Changes to a nanobody against an aminotransferase-family enzyme

Target, a class I/II-fold pyridoxal phosphate-dependent enzyme from Enterobacteriaceae, possibly a single domain: MQQCPLVSAQRDMMSAQLTALGFRVAPSCANFLFFDCGQPAAELAQRLLCDGVIIKPWREKGYEHWIRVSVGNEQDNQQFIRSLKRILAEDAA

Starting nanobody: QVQLVETGGGLVQPGGSLRLSCTASGFKFSKAQMTWYRQAPGKQRELVAVIFPYGGSTNYTDSVRGRFTISRDNTKNMVYLQMNSLKPEDTAVYYCNVPYSDSWGQGTQVTVSS

Modelled complex:
Amino acid sequence: MQQCPLVSAQRDMMSAQLTALGFRVAPSCANFLFFDCGQPAAELAQRLLCDGVIIKPWREKGYEHWIRVSVGNEQDNQQFIRSLKRILAEDAA
Amino acid sequence: QVQLVETGGGLVQPGGSLRLSCTASGFKFSKAQMTWYRQAPGKQRELVAVIFPYGGSTNYTDSVRGRFTISRDNTKNMVYLQMNSLKPEDTAVYYCNVPYSDSWGQGTQVTVSS
Repeated sequence: MQQCPLVSAQRDMMSAQLTALGFRVAPSCANFLFFDCGQPAAELAQRLLCDGVIIKPWREKGYEHWIRVSVGNEQDNQQFIRSLKRILAEDAA
Repeated sequence: QVQLVETGGGLVQPGGSLRLSCTASGFKFSKAQMTWYRQAPGKQRELVAVIFPYGGSTNYTDSVRGRFTISRDNTKNMVYLQMNSLKPEDTAVYYCNVPYSDSWGQGTQVTVSS
């Protein structure tokens, strides 16, 4: 990954939004982001799926809180962020 | 209604330590991600540290990593920030909150000056 900064505006925006929520986001030059969501990823993935948002929970030991999310168009990316925020708020309500 | 009360701030010399406390109510504390923010004069409020509800995993902004420790006590609905090796750059009003709430406490002032 020579000169592969975050060239996608959508990837950069999603990374910033996840960071603002406090998540640890791994550096990425790809069309996906990998982040620590701070809770069991498989369970969060199921709840996101109920909103029609598909992500890949990581199941390897030490990474059970990690999620891979594809960077799509603006509408899909914002739906992911909205659904994630809603789920977190509902848990605290 | 979400209510946050921050305490423990004060004036301290560089290299000193302080422990901030946050009492929270009006939501399911044990299910919530809790965050400390700070705001220096003339700057935007910034995230300092976060503690997640499951397993107690934490994350920190780079400038405080290794010096600050966030912790929580779910039985008392309290969040703490242990601040060691304080620097003048840490001077700010410190707030705790849930990232998805618009309700803020008054904050607690931390001043690091020689």

The site took in the target's helical residues T19 to L21, K85 and L88 to A92, along with loop residues G22 to R24, C37, G38, H65 and A93. All structures and effects described here are unverified predictions from a structural model, not measurements. Numbering is sequential along each chain, not by an antibody scheme, and residues belong to the binder unless marked as the target's. Each mutant was built on and compared with the working design, the best so far.

The first mutant was Q33L/Y100W. Q33 in CDR1 had hydrogen-bonded to the backbone of target L21, and Y100 in CDR3 had rested on target L88 and A89. The pair seemed to hurt predicted binding. No reliable binding mode emerged. Leucine cannot make a side-chain hydrogen bond and tryptophan needs more room, so either could have been responsible.

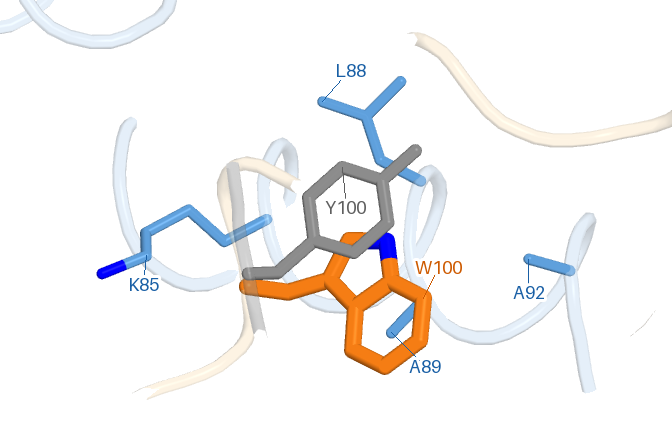
Y100W near target K85, L88, A89 and A92, with the old side chain gray, the new one orange and target residues blue. In every panel, a dashed line is a polar contact in that particular model; the text goes by what most predictions agree on, which may be fewer bonds.

In K28R/F52L/N59L, K28 of CDR1 had lain against target A92 and A93, with a backbone-to-backbone hydrogen bond to A92. In CDR2, F52 had covered target F23 and G38, while N59 bonded to the backbone of target G22 and leaned on target R24. Following these changes, predicted binding was greatly reduced. The binder could not be placed with confidence, perhaps because it had given up both an aromatic ring and a hydrogen-bonding amide.

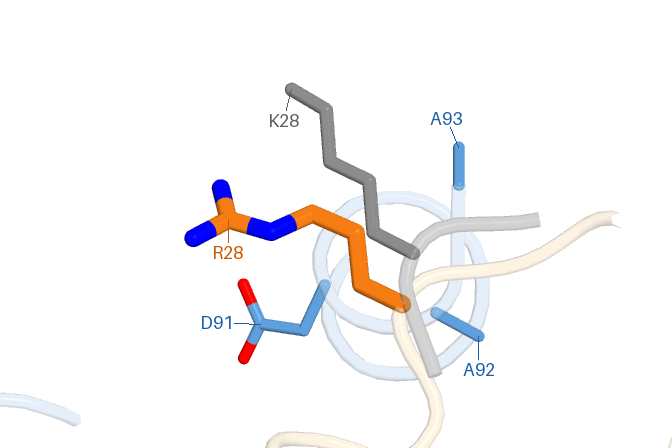
K28R beside target D91, A92 and A93.

F52Y added a hydroxyl to the ring lying on target F23 and G38. There was reason to expect much weaker binding. The model found no dependable pose, suggesting that the space around the ring could not accommodate an extra polar group.

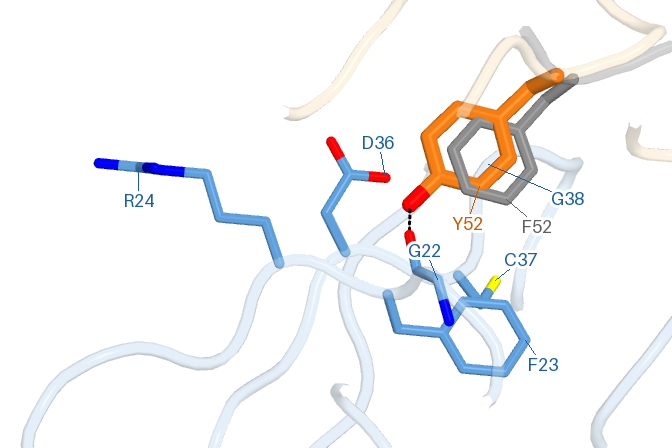
F52Y with target G22 to R24 and D36 to G38.

Next came Y54H/S57G/P99V. In CDR2, Y54 had rested on target Q39 and P40, and S57 had grazed target G38 and H65. P99 in CDR3 had only brushed target L21. The combination seemed to enhance affinity in the model and became the working design. V99 now packed against target L21, while H54 and G57 made no lasting contact. The new hydrophobic contact was a plausible cause, though the changes were not tested separately.

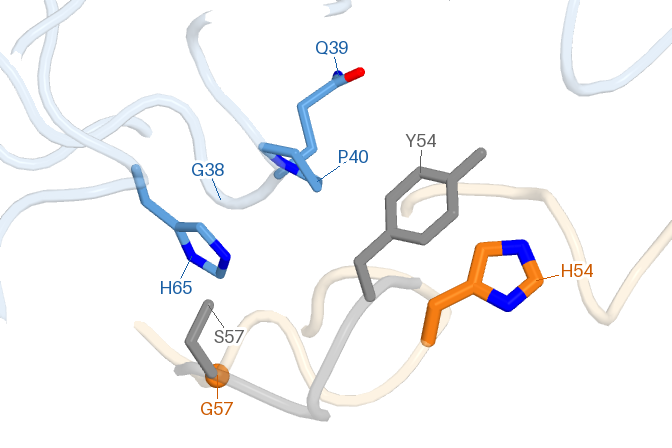
Y54H and S57G near target G38, Q39, P40 and H65.

V99I lengthened the side chain sitting against target L21. The predicted outcome was essentially no change, and valine stayed. Isoleucine met the same leucine, so its extra carbon apparently added little.

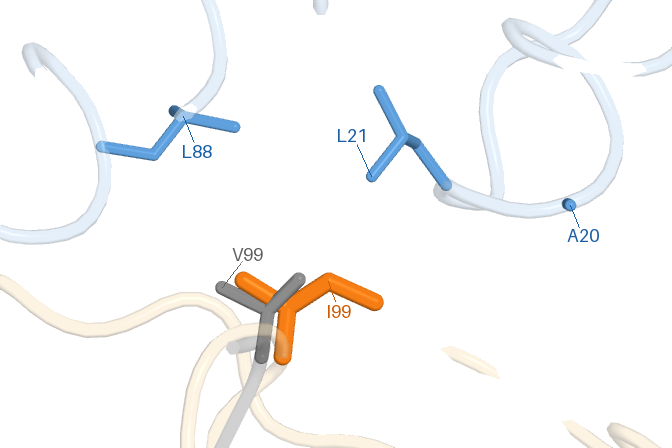
V99I near target A20, L21 and L88.

P53L/G56N altered CDR2 where P53 had skimmed target G38, and G56 had skimmed target G38 and H65. With these swapped in, the nanobody ended up a much weaker predicted binder. L53 still only skimmed G38, and N56 had no stable contact. Such small contact differences did not explain the drop; replacing proline and glycine may have disturbed the loop's shape.

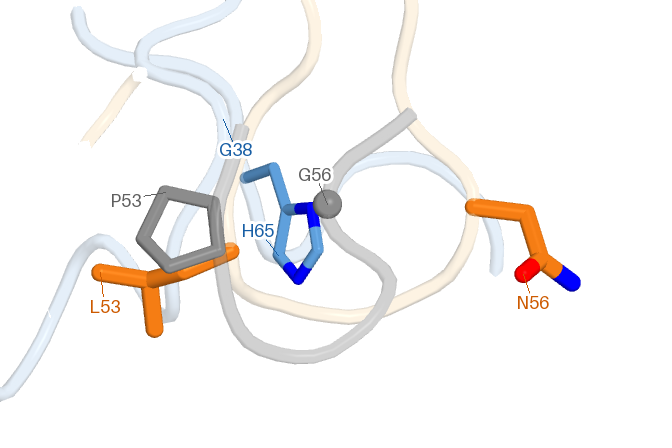
P53L and G56N near target G38 and H65.

Q33Y/F52L/V99Y replaced the hydrogen-bond partner of target L21, the ring on target F23 and G38, and the valine against target L21. These changes seemed to hurt predicted binding badly. No convincing complex formed. Two tyrosines may have crowded the surface around that leucine, although F52L had also been part of an earlier large decline.

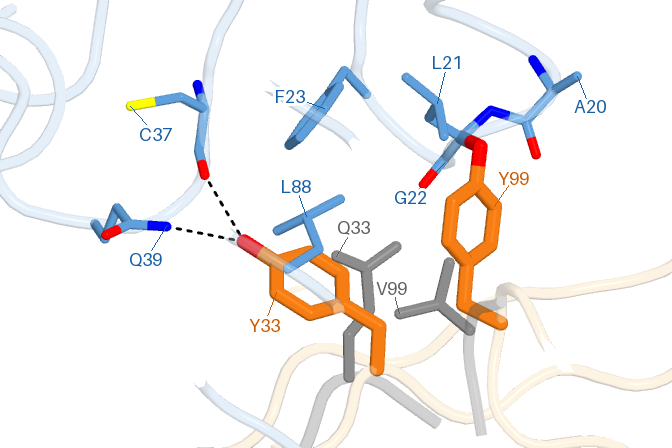
Q33Y and V99Y with target A20 to F23, C37, Q39 and L88.

In F27Y/A32E/Y100V, F27 and A32 of CDR1 had lightly touched target A92, while Y100 now lay across target L21, L88 and A89. Following the changes, modelled binding was sharply reduced. The binder's placement became uncertain. Glutamate may have been unwelcome near the target's acidic E90 and D91, or valine too short for the hydrophobic patch, but no change was isolated.

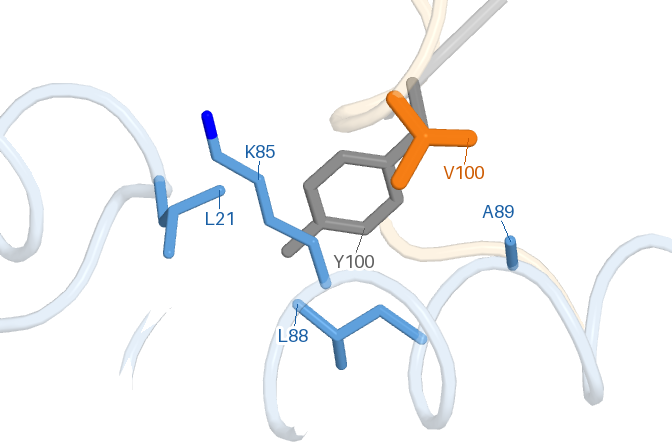
Y100V near target L21, K85, L88 and A89.

K28R/K31R exchanged two CDR1 lysines for arginines. K28 had packed on target A92 and A93 and bonded to both backbones, while K31 had grazed target D91 and A92. There was reason to expect stronger binding, and this became the working design. R28 kept both hydrogen bonds and the packing on A93, and R31 only brushed D91. Elsewhere, A32 settled onto target A92 and V99 reached target L88. With charge unchanged, the gain may have come from a closer overall fit.

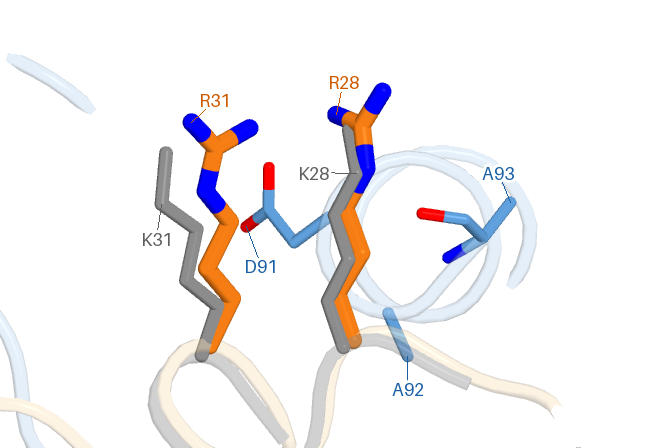
K28R and K31R beside target D91, A92 and A93.

F52N put a small amide in place of the ring on target F23 and G38. It seemed to diminish predicted affinity severely. No trustworthy pose remained, probably because asparagine could not supply the broad nonpolar face of phenylalanine.

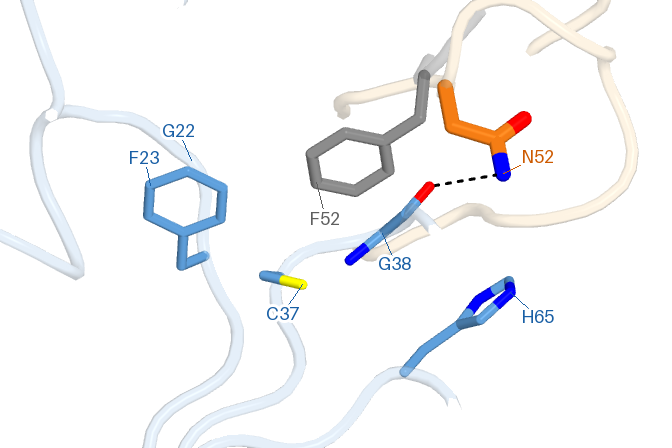
F52N with target G22, F23, C37, G38 and H65.

Y100L replaced a tyrosine that by now rested on target A89 and A92. The computed outcome was an improvement, and leucine joined the working design. L100 packed on target L21 and K85 instead, while V99 lost its contact with target L88. A branched aliphatic side chain probably fitted better between the target's leucine and the hydrocarbon stem of its lysine.

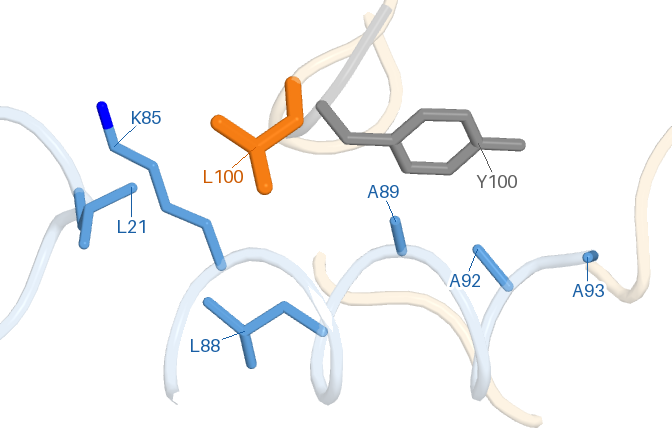
Y100L with target L21, K85, L88, A89, A92 and A93.

V50H changed a CDR2 valine lying against target G22. With histidine swapped in, the nanobody ended up a far weaker predicted binder. H50 still met G22, and Q33 and F52 gained contacts with target L88 and C37, respectively. The contacts did not explain the loss, though a larger, polar ring may have fitted poorly so near the target backbone.

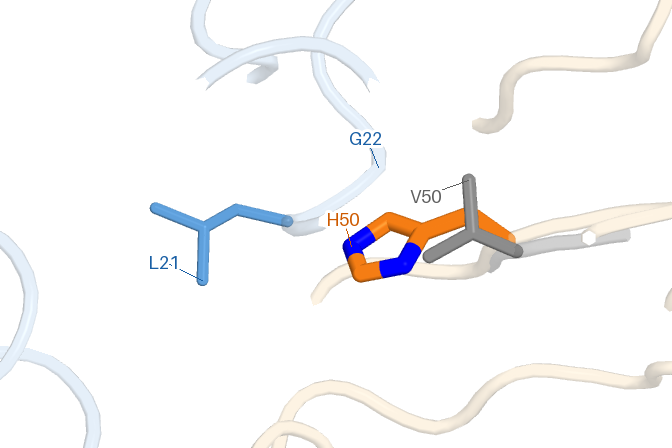
V50H beside target L21 and G22.

The next mutant was R28N/V50H/G56L. In the working design, R28 now bonded to the backbone of target E90 through A93 and packed on A93. V50 met target G22, and G56 grazed target G38 and H65. The changes seemed to hurt predicted binding greatly. N28 held only target A92, by its backbone bond and packing, H50 stayed on G22, and L56 reached H65. R31 formed a salt bridge with target D91 but approached the like-charged target R47. Q33 and N59 lost their bonds to the backbones of target L21 and F23, respectively. V50H alone had caused a large decline, so the other changes could not be judged.

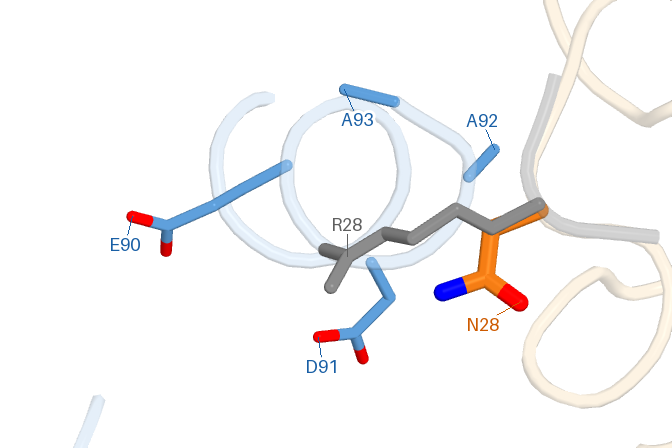
R28N beside target E90 to A93.

R31K/F52S altered the arginine brushing target D91 and the ring covering target F23 and G38. Following these changes, predicted binding was much reduced. The model could not settle on a pose. Losing the ring was the likelier cause, since lysine had occupied position 31 in earlier working designs.

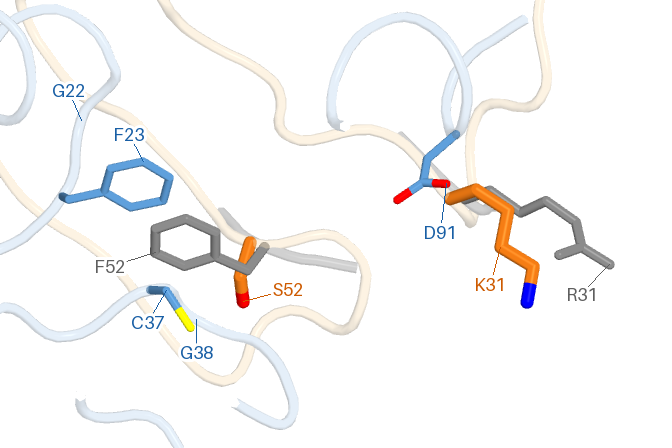
F52S and R31K with target G22, F23, C37, G38 and D91.

F27W/R28Y/R31S reworked CDR1, where F27 had grazed target A92, R28 had bonded along target E90 to A93, and R31 had brushed target D91. There was reason to expect far weaker binding. Neither W27 nor Y28 kept a steady contact, S31 only brushed D91, and A32 came off target A92. The bulkier rings may have displaced the loop, costing even the backbone bond at position 28.

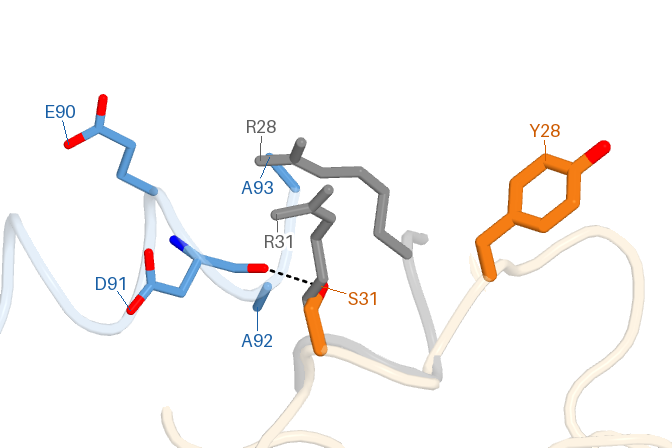
R28Y and R31S near target E90 to A93.

F52S was then made alone, removing the ring from target F23 and G38. It seemed to diminish modelled affinity greatly. Serine touched G38 and hydrogen-bonded to its backbone, and V99 regained target L88, but the contact with F23 was gone. A new hydrogen bond apparently could not replace aromatic packing.

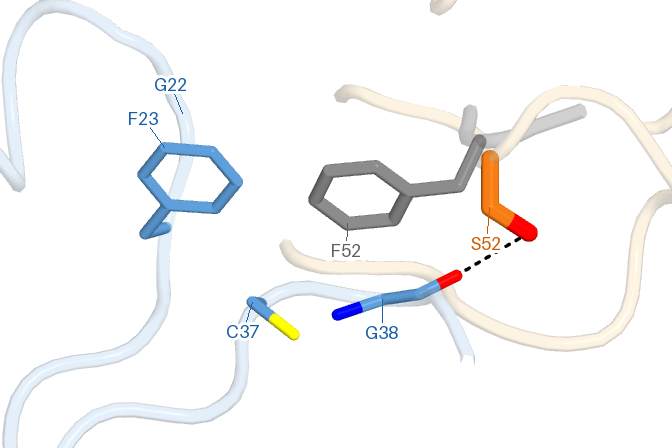
F52S with target G22, F23, C37 and G38.

P53G removed the proline that skimmed target G38. The predicted outcome was about the same, and proline was retained. G53 made no regular contact, while R31, F52 and H54 picked up packing on target D91, C37 and Q39, respectively. Proline's rigidity thus seemed dispensable, and the earlier P53L/G56N decline more likely reflected leucine's bulk or the loss of G56.

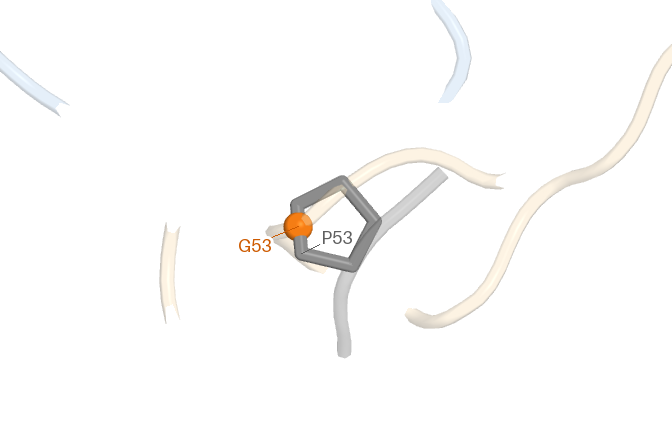
P53G, with no target residue near enough to be drawn.

R28M/R31N replaced the arginine bonded along target E90 to A93 and the one brushing target D91. With these swapped in, the nanobody was predicted to bind much like the working design, which was kept. M28 preserved the backbone bond to target A92 and the packing on A93, and N31 brushed D91. This suggested that positive charge and arginine's extra hydrogen bonds mattered less than the backbone pairing and a long, flexible side chain.

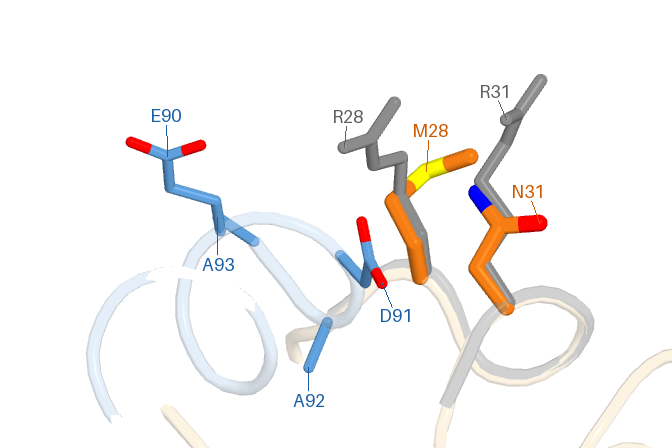
R28M and R31N near target E90 to A93.

The best design carried K28R/K31R/Y54H/S57G/P99V/Y100L. It had a confidently modelled interface and was predicted to bind far better than the start.

Final nanobody: QVQLVETGGGLVQPGGSLRLSCTASGFRFSRAQMTWYRQAPGKQRELVAVIFPHGGGTNYTDSVRGRFTISRDNTKNMVYLQMNSLKPEDTAVYYCNVVLSDSWGQGTQVTVSS

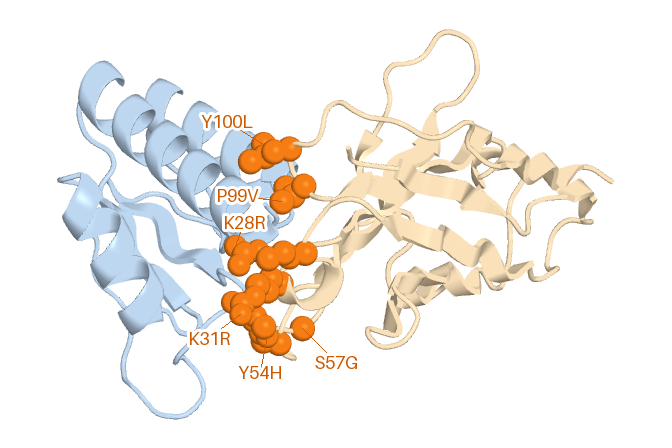
The final complex, with the target pale blue, the binder pale orange and side chains that differ from the start as orange spheres.

The predictions favored a binder that combined nonpolar packing with hydrogen bonds to the target's backbone. Phenylalanine at 52, over target F23 and G38, was the clearest requirement, as tyrosine, asparagine and serine each fared far worse. Target L21 was well served by aliphatic CDR3 residues: valine or isoleucine at 99, and leucine at 100, which also reached target K85. Valine at 50 suited target G22, where histidine was best avoided.

In CDR1, the predictions favored a long, flexible residue at 28, such as arginine or methionine, with its backbone paired to target A92 and the small A32 packed alongside. Position 31 did not appear to need a charge. The amides of Q33 and N59, bonded to the backbone of target L21 to F23, and the glycine at 56 seemed worth keeping, though they were only changed alongside other residues. Mutants that added aromatic bulk in CDR1 or CDR3 all fared worse, and additional contacts did not by themselves mean stronger predicted binding.